A site built mostly from loops presents a binder with a mixed chemical problem. Aromatic and aliphatic side chains lie beside charges of both signs and exposed backbone groups, and any polar group that loses its water needs a new partner. Such was the site on this target, the outer-membrane lipoprotein LolB from Alphaproteobacteria.

Target sequence: MTGKKHSKPTDVQLEWLRRGLSQPGGKLPLFDGNGKQISEKTVRSCIEHGWAAPWFDNPVKPDWLICKLTDEGRRVASAISDN

Starting minibinder, 66 residues: SMTLIEQIMPIVIRVGGESDDPDLELDIRYIAKQTVKDQGIKLTKAELKALSQEAITKFFAWRAAQ

Computed backbone of the complex, before any changes:
Amino acid sequence: MTGKKHSKPTDVQLEWLRRGLSQPGGKLPLFDGNGKQISEKTVRSCIEHGWAAPWFDNPVKPDWLICKLTDEGRRVASAISDN
Amino acid sequence: SMTLIEQIMPIVIRVGGESDDPDLELDIRYIAKQTVKDQGIKLTKAELKALSQEAITKFFAWRAAQ
């Protein structure tokens, strides 16, 4: 049921990943458009699946949730965007 | 030694850049808060709000000048 055991993202993960497709550098949003921060679970699960990566490679900011799409994240988000 | 705003602005410009994300102001507030936290500097709520607003104002002024 979770996206962690599948190569396919959940609806929530897909909606988030798709928002990065048109953004410079593949930037993923921190907020959902209603002023609510994207859940840490969504962010970390997408990182674990290799669909998102931290925007900063600097280990000084390991808990910042700013992410970018990876190449695999772009592929997954584009393949499913027909729904 | 750089002021807080001088530390924040390069990050804000890099993250916000040419993005059309409707929540960029919230992103900038997040960056300001995390930067202050990382520095171990204690600001009042009013000071953090003022710092965040300054960063927002400077970002959009920078964007408009591009």

None of these binders was made or assayed, and both structures and outcomes were computed. Each variant was built from the incumbent, the best design up to that point, and compared with it. The starting binder met the target through its first two helices and the loop between them.

## Variant 1: Y30F

Binder Y30, on helix 2, lay against target L30, Q37 and I66 and hydrogen-bonded to the backbone of target L65. The Y30F variant showed poorer predicted binding and was set aside. Its pose was uncertain, but since phenylalanine lacks only the hydroxyl, loss of the backbone hydrogen bond was the likely cause.

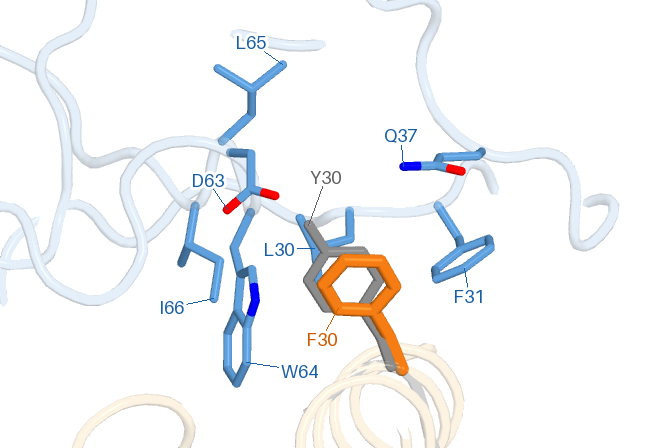
Y30F, with the old side chain in gray, the new one in orange and target residues, including L30, L65 and I66, in blue. Only one of the repeated predictions is pictured each time, with dashes for its possible hydrogen bonds; the text follows the consensus of the predictions, so the two can differ.

## Variant 2: E18Y/D27M

Binder E18, in the loop, only grazed target P24, while D27 on helix 2 formed a salt bridge with target K27 and touched target L30. Predicted affinity went down with E18Y/D27M, and neither mutation was kept. No reliable pose emerged. Methionine could not have preserved the salt bridge, although the paired change left the blame unassigned.

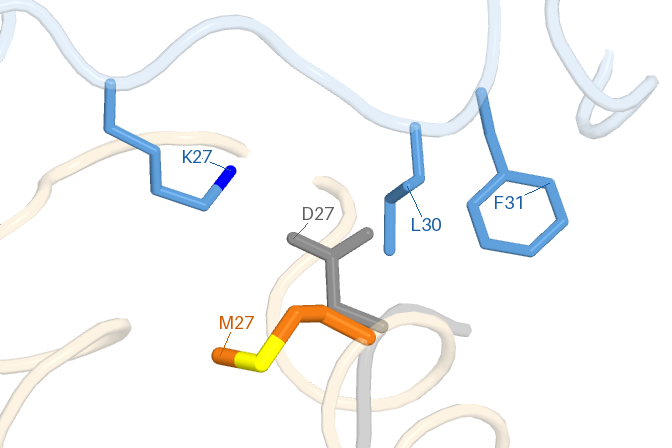
D27M with target K27, L30 and F31.

## Variant 3: Y30I

Y30I put a branched aliphatic side chain where the binder's tyrosine had met target L30, Q37, I66 and the L65 backbone. The modelled association was far weaker than in the incumbent, and the variant could not be placed with confidence. Losing both ring and hydroxyl cost more than losing the hydroxyl alone, suggesting that hydrophobicity could not substitute for the ring's shape and reach.

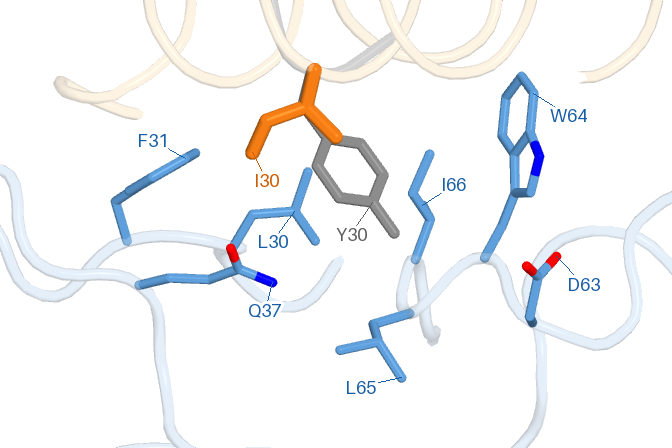
Y30I laid onto the incumbent's pose, near target L30, Q37, L65 and I66.

## Variant 4: Y30H

Y30H offered a smaller, polar ring in place of the tyrosine that spanned target L30 and I66 to reach the L65 backbone. When it was introduced, binding was predicted to weaken, though less than with isoleucine. The new contacts were unresolved. Histidine may have retained some flat packing surface while falling short of the backbone partner.

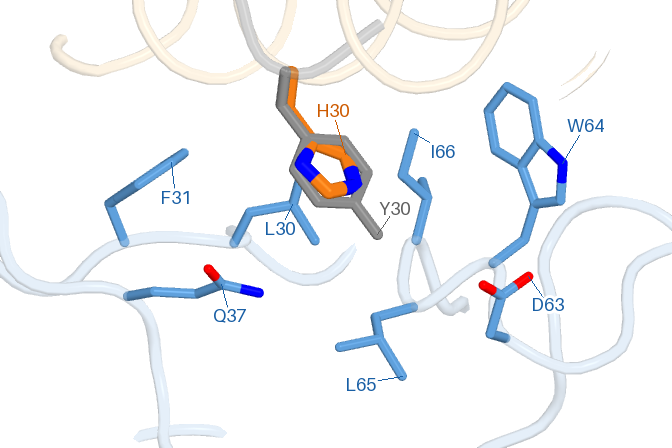
Y30H among target residues including L30, L65 and I66.

## Variant 5: D21H/D38M

Binder D21, in the loop, formed salt bridges with target R19 and K27. Binder D38, on helix 2, touched and hydrogen-bonded to target W64 but sat near the like charge of target D63. The D21H/D38M variant showed poorer computed binding and gave no dependable pose. Any relief of repulsion was perhaps outweighed by lost polar contacts, but the mutations were not tested separately.

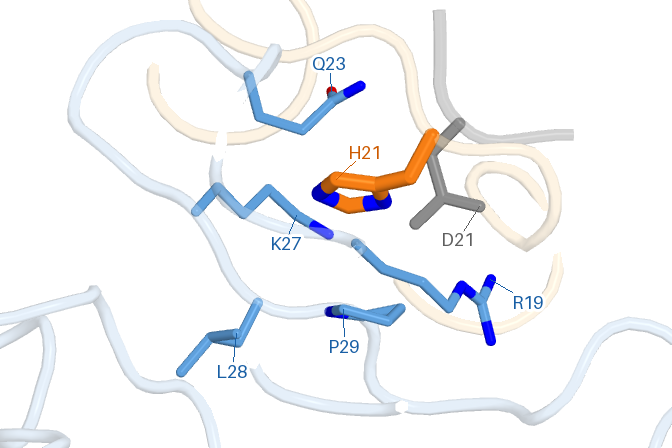
D21H laid onto the incumbent's pose, near target R19, Q23 and K27.

## Variant 6: Y30Q

Y30Q replaced the binder ring beside target L30, Q37 and I66 with a flexible amide, capable in principle of bonding to the L65 backbone. Predicted affinity fell sharply, and the starting design remained the incumbent. No trustworthy pose was available, but hydrogen-bonding capacity without a rigid ring appeared insufficient.

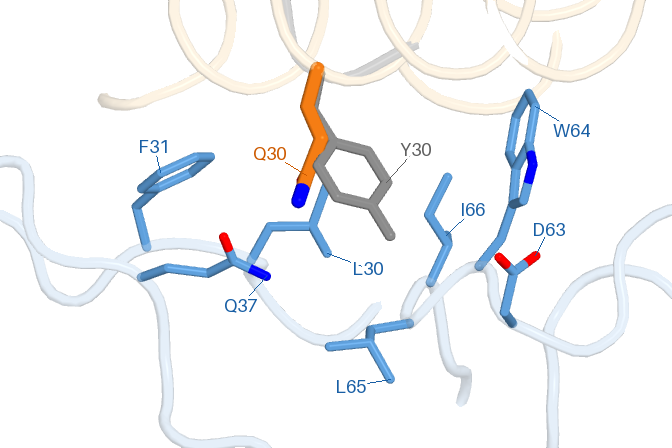
Y30Q laid onto the incumbent's pose, near target L30, Q37, L65 and I66.

## Variant 7: G16L

Binder G16, on helix 1, had no consistent contact with the target. In the G16L variant, the modelled association was stronger than in the incumbent, and the mutation was carried forward. The leucine rested against target K27, whose methylene groups offer a nonpolar surface below the charged tip. Replacing glycine may also have steadied the helix.

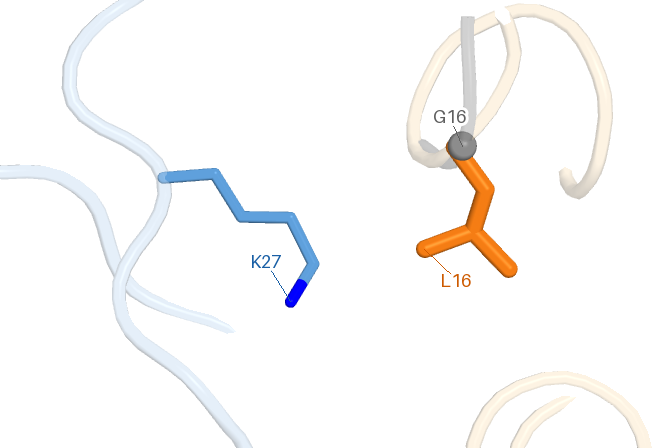
G16L beside target K27.

## Variant 8: D27E

D27E added one methylene to the binder acid that paired with target K27 and touched target L30. When it was introduced, binding was predicted to improve greatly, and G16L/D27E became the incumbent.

The glutamate kept the old contacts, hydrogen-bonded to the backbone of target L30 and packed against target F31. Binder D23 also settled against target G33, while binder D21 lost its bridge to target K27 and binder Y30 drew away from target F31 and Q37. The extra reach probably let one carboxylate satisfy both a charge and a backbone group, more than repaying those losses.

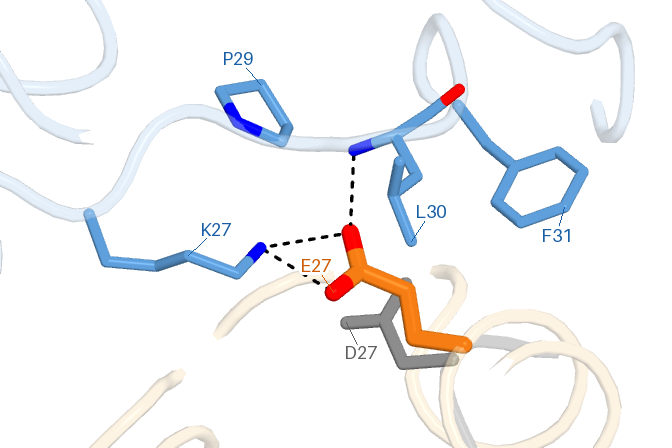
D27E with target K27, P29, L30 and F31.

## Variant 9: D21F

Binder D21 now formed its salt bridge with target R19 alone. The D21F variant showed poorer predicted binding and was dropped. The ring lay against target Q23, K27, L28 and P29, and binder E27 gained contact with target P29. However, the salt bridge disappeared, as did hydrogen bonds from binder S19 and D20 to target Q23. Broader packing apparently did not compensate for these polar interactions.

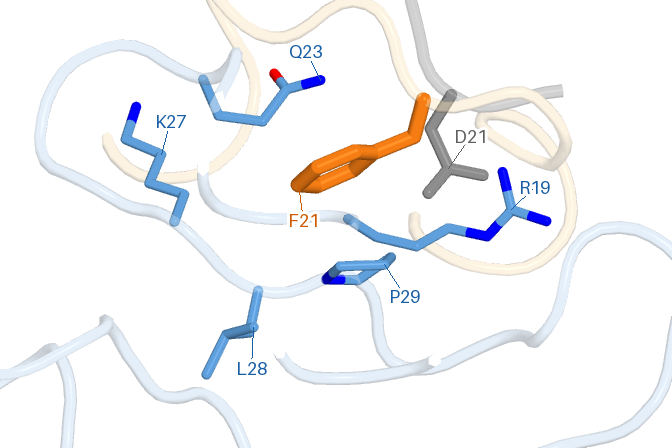
D21F with target R19, Q23, K27, L28 and P29.

## Variant 10: Y30R

Y30R substituted a long cation for the binder tyrosine, which still touched target L30 and I66 and bonded to the L65 backbone. Computed affinity dropped steeply, leaving no credible pose. As with isoleucine and glutamine, the missing aromatic ring was a plausible cause, perhaps compounded by placing a charge against nonpolar residues.

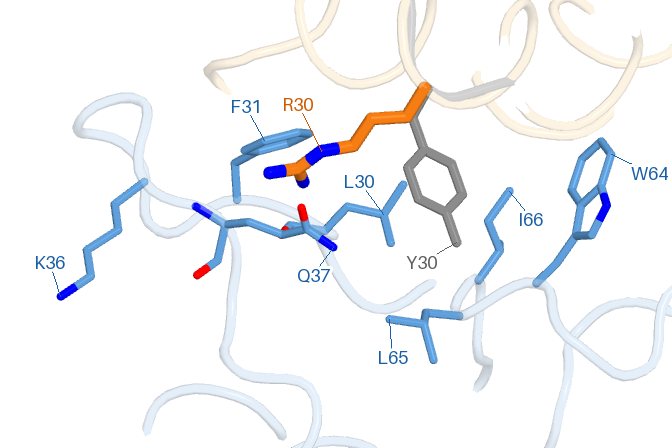
Y30R laid onto the incumbent's pose, near target L30, K36, L65 and I66.

## Variant 11: Y30F

Y30F was now made in the G16L/D27E background, removing the hydroxyl that bonded to the backbone of target L65. The predicted association was weaker than in the incumbent, so tyrosine stayed. This time the contacts could be read: phenylalanine packed against target L30, W64 and I66 without the hydrogen bond. That supported separate contributions from ring and hydroxyl.

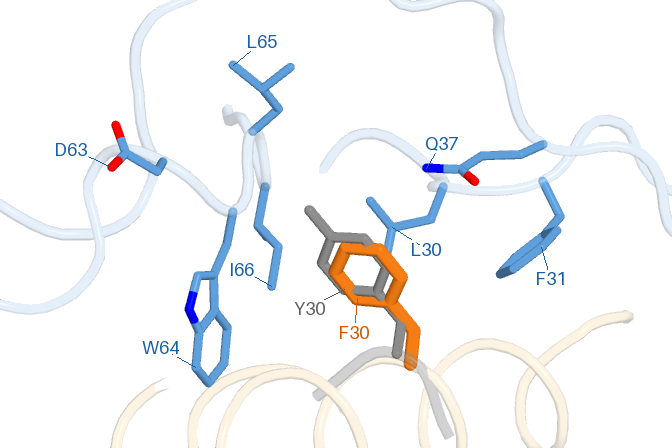
Y30F with target L30, W64, L65 and I66.

## Variant 12: K37R

Binder K37, on helix 2, formed a salt bridge with target D63. When K37R was introduced, binding was predicted to stay about the same, and the incumbent was retained. Arginine made the same bridge, while binder E18 lost its packing against target P24. Either cation seemed adequate here.

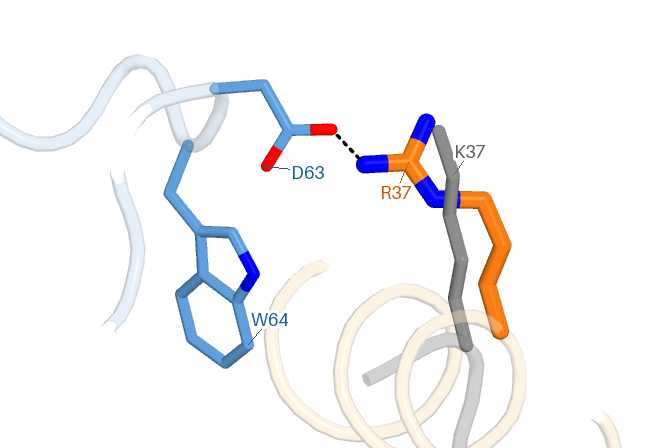
K37R beside target D63 and W64.

## Variant 13: P22I

Binder P22, in the loop, merely brushed target R19 and G33. The P22I variant showed essentially unchanged predicted binding and was not adopted. Isoleucine made only glancing contact with target R19, Q23 and P29. Binder S19 and D20 lost their hydrogen bonds to target Q23, and target F31 exchanged contact with binder D23 for contact with binder Y30. The contacts did not clearly explain why these changes balanced.

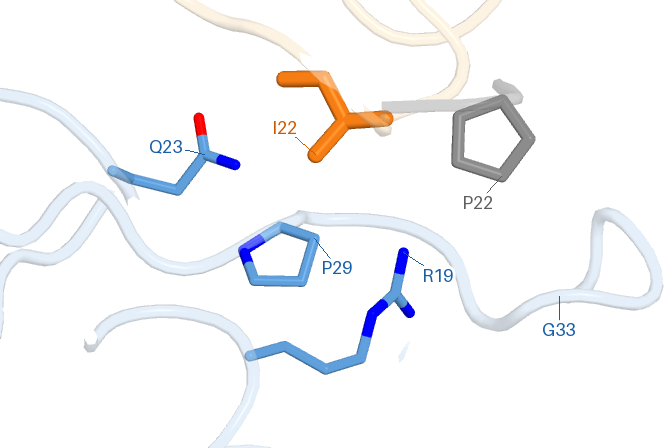
P22I with target R19, Q23, P29 and G33.

## Variant 14: E27R

E27R reversed the charge of the binder residue that bridged to target K27, bonded to the target L30 backbone and packed against L30 and F31. Predicted affinity went far down, and no pose could be assigned with confidence. Arginine would probably repel the lysine and could not replace the carboxylate as a hydrogen-bond acceptor.

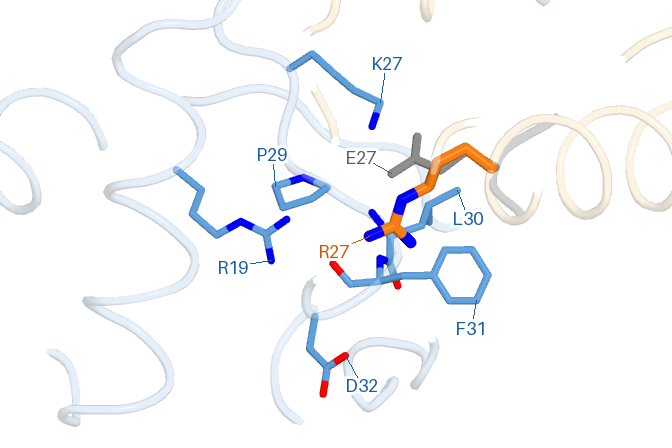
E27R laid onto the incumbent's pose, near target R19, K27, L30 and F31.

## Variant 15: D23T

Binder D23, in the loop, touched target F31 and G33 and hydrogen-bonded to the G33 backbone, close to the like charge of target D32. In the D23T variant, the modelled association was weaker than in the incumbent. Threonine kept only the contact with target F31, which binder Y30 now also touched. The hold on G33 was apparently worth more than relief from the nearby charge.

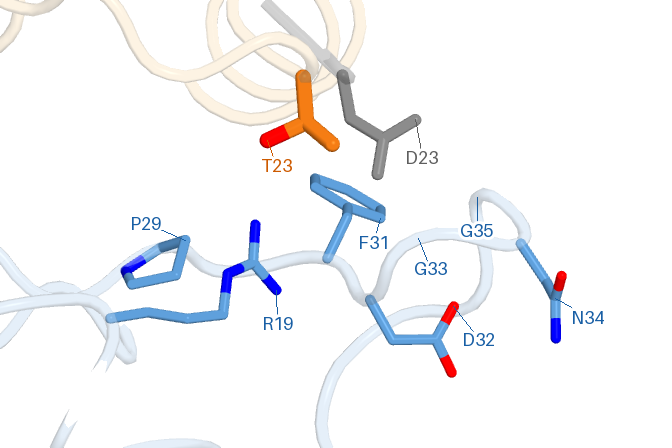
D23T among target residues including F31, D32 and G33.

## Variant 16: L26V

Binder L26, on helix 2, lay against target F31 and G35. When L26V was introduced, binding was predicted to weaken greatly, so leucine stayed. Valine still reached F31 but not G35, and binder D23 lost its packing against target F31 and G33 along with its backbone hydrogen bond. The shorter, beta-branched residue, less suited to a helix, may have displaced the adjoining loop.

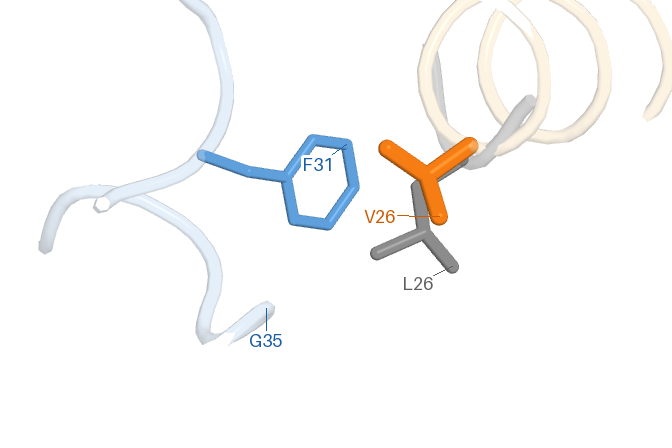
L26V beside target F31 and G35.

## Variant 17: R14D/D20T

In the incumbent, R14 on helix 1 only skimmed target W55 and F56, and D20 in the loop hydrogen-bonded to target Q23. The R14D/D20T variant showed better predicted binding, and both mutations were kept.

Binder D14 hydrogen-bonded to target W55, and binder T20 engaged target Q23 through both backbone and side chain. Binder Y30 regained target Q37, while binder D23 and L26 lost packing against target G33 and G35, respectively. The added hydrogen bonds could account for the gain, but neither mutation could be credited alone.

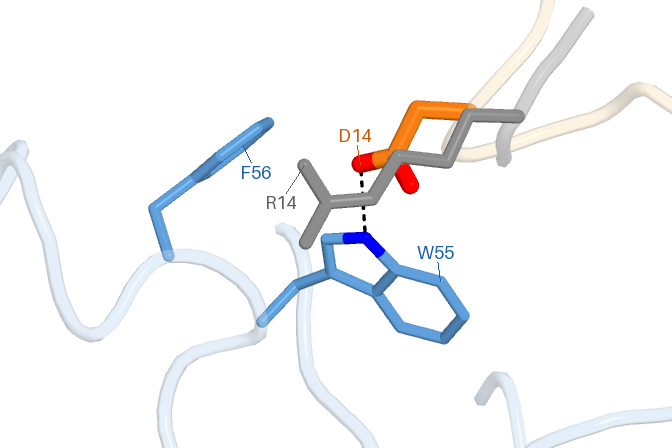
R14D beside target W55 and F56.

## The resulting design and its interface

The best design overall carried R14D/G16L/D20T/D27E. It had a confidently modelled interface and was predicted to bind far better than the start.

Final sequence: SMTLIEQIMPIVIDVLGESTDPDLELEIRYIAKQTVKDQGIKLTKAELKALSQEAITKFFAWRAAQ

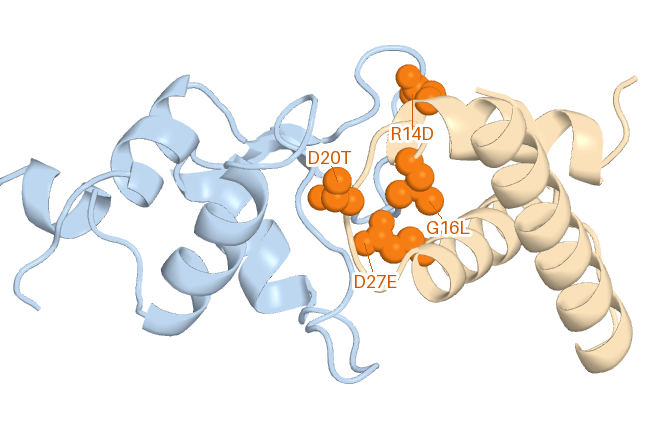
The final complex, with the target in pale blue, the binder in pale orange and side chains that differ from the start as orange spheres.

In this model, binder I11, V15 and I31 covered the nonpolar surface formed by target W55, F56, W64 and I66, and binder Q34 and D38 also met W64. None of these positions was varied alone, so their roles rested on the modelled contacts.

The predictions were most demanding on binder helix 2. They favored tyrosine at 30, with its ring against target L30 and I66 and its hydroxyl at the L65 backbone; glutamate at 27, long enough to reach both target K27 and the L30 backbone; and leucine at 26 against target F31. In the binder loop they favored aspartate at 21, facing target R19, and at 23, facing the target G33 backbone. Leucine was preferred to glycine at binder position 16, although its contact with target K27 was not evident in the final complex. Binder D14 and T20 were favored as a pair, offering hydrogen bonds to target W55 and Q23, while binder positions 22 and 37 tolerated the substitutions tried.

The predictions argued against removing the ring or hydroxyl at binder position 30, placing a cation at 27, shortening 26 to valine, or trading the loop's polar contacts for nonpolar bulk. Overall, they favored side chains that packed against the target's loops while also reaching their charges and exposed backbone.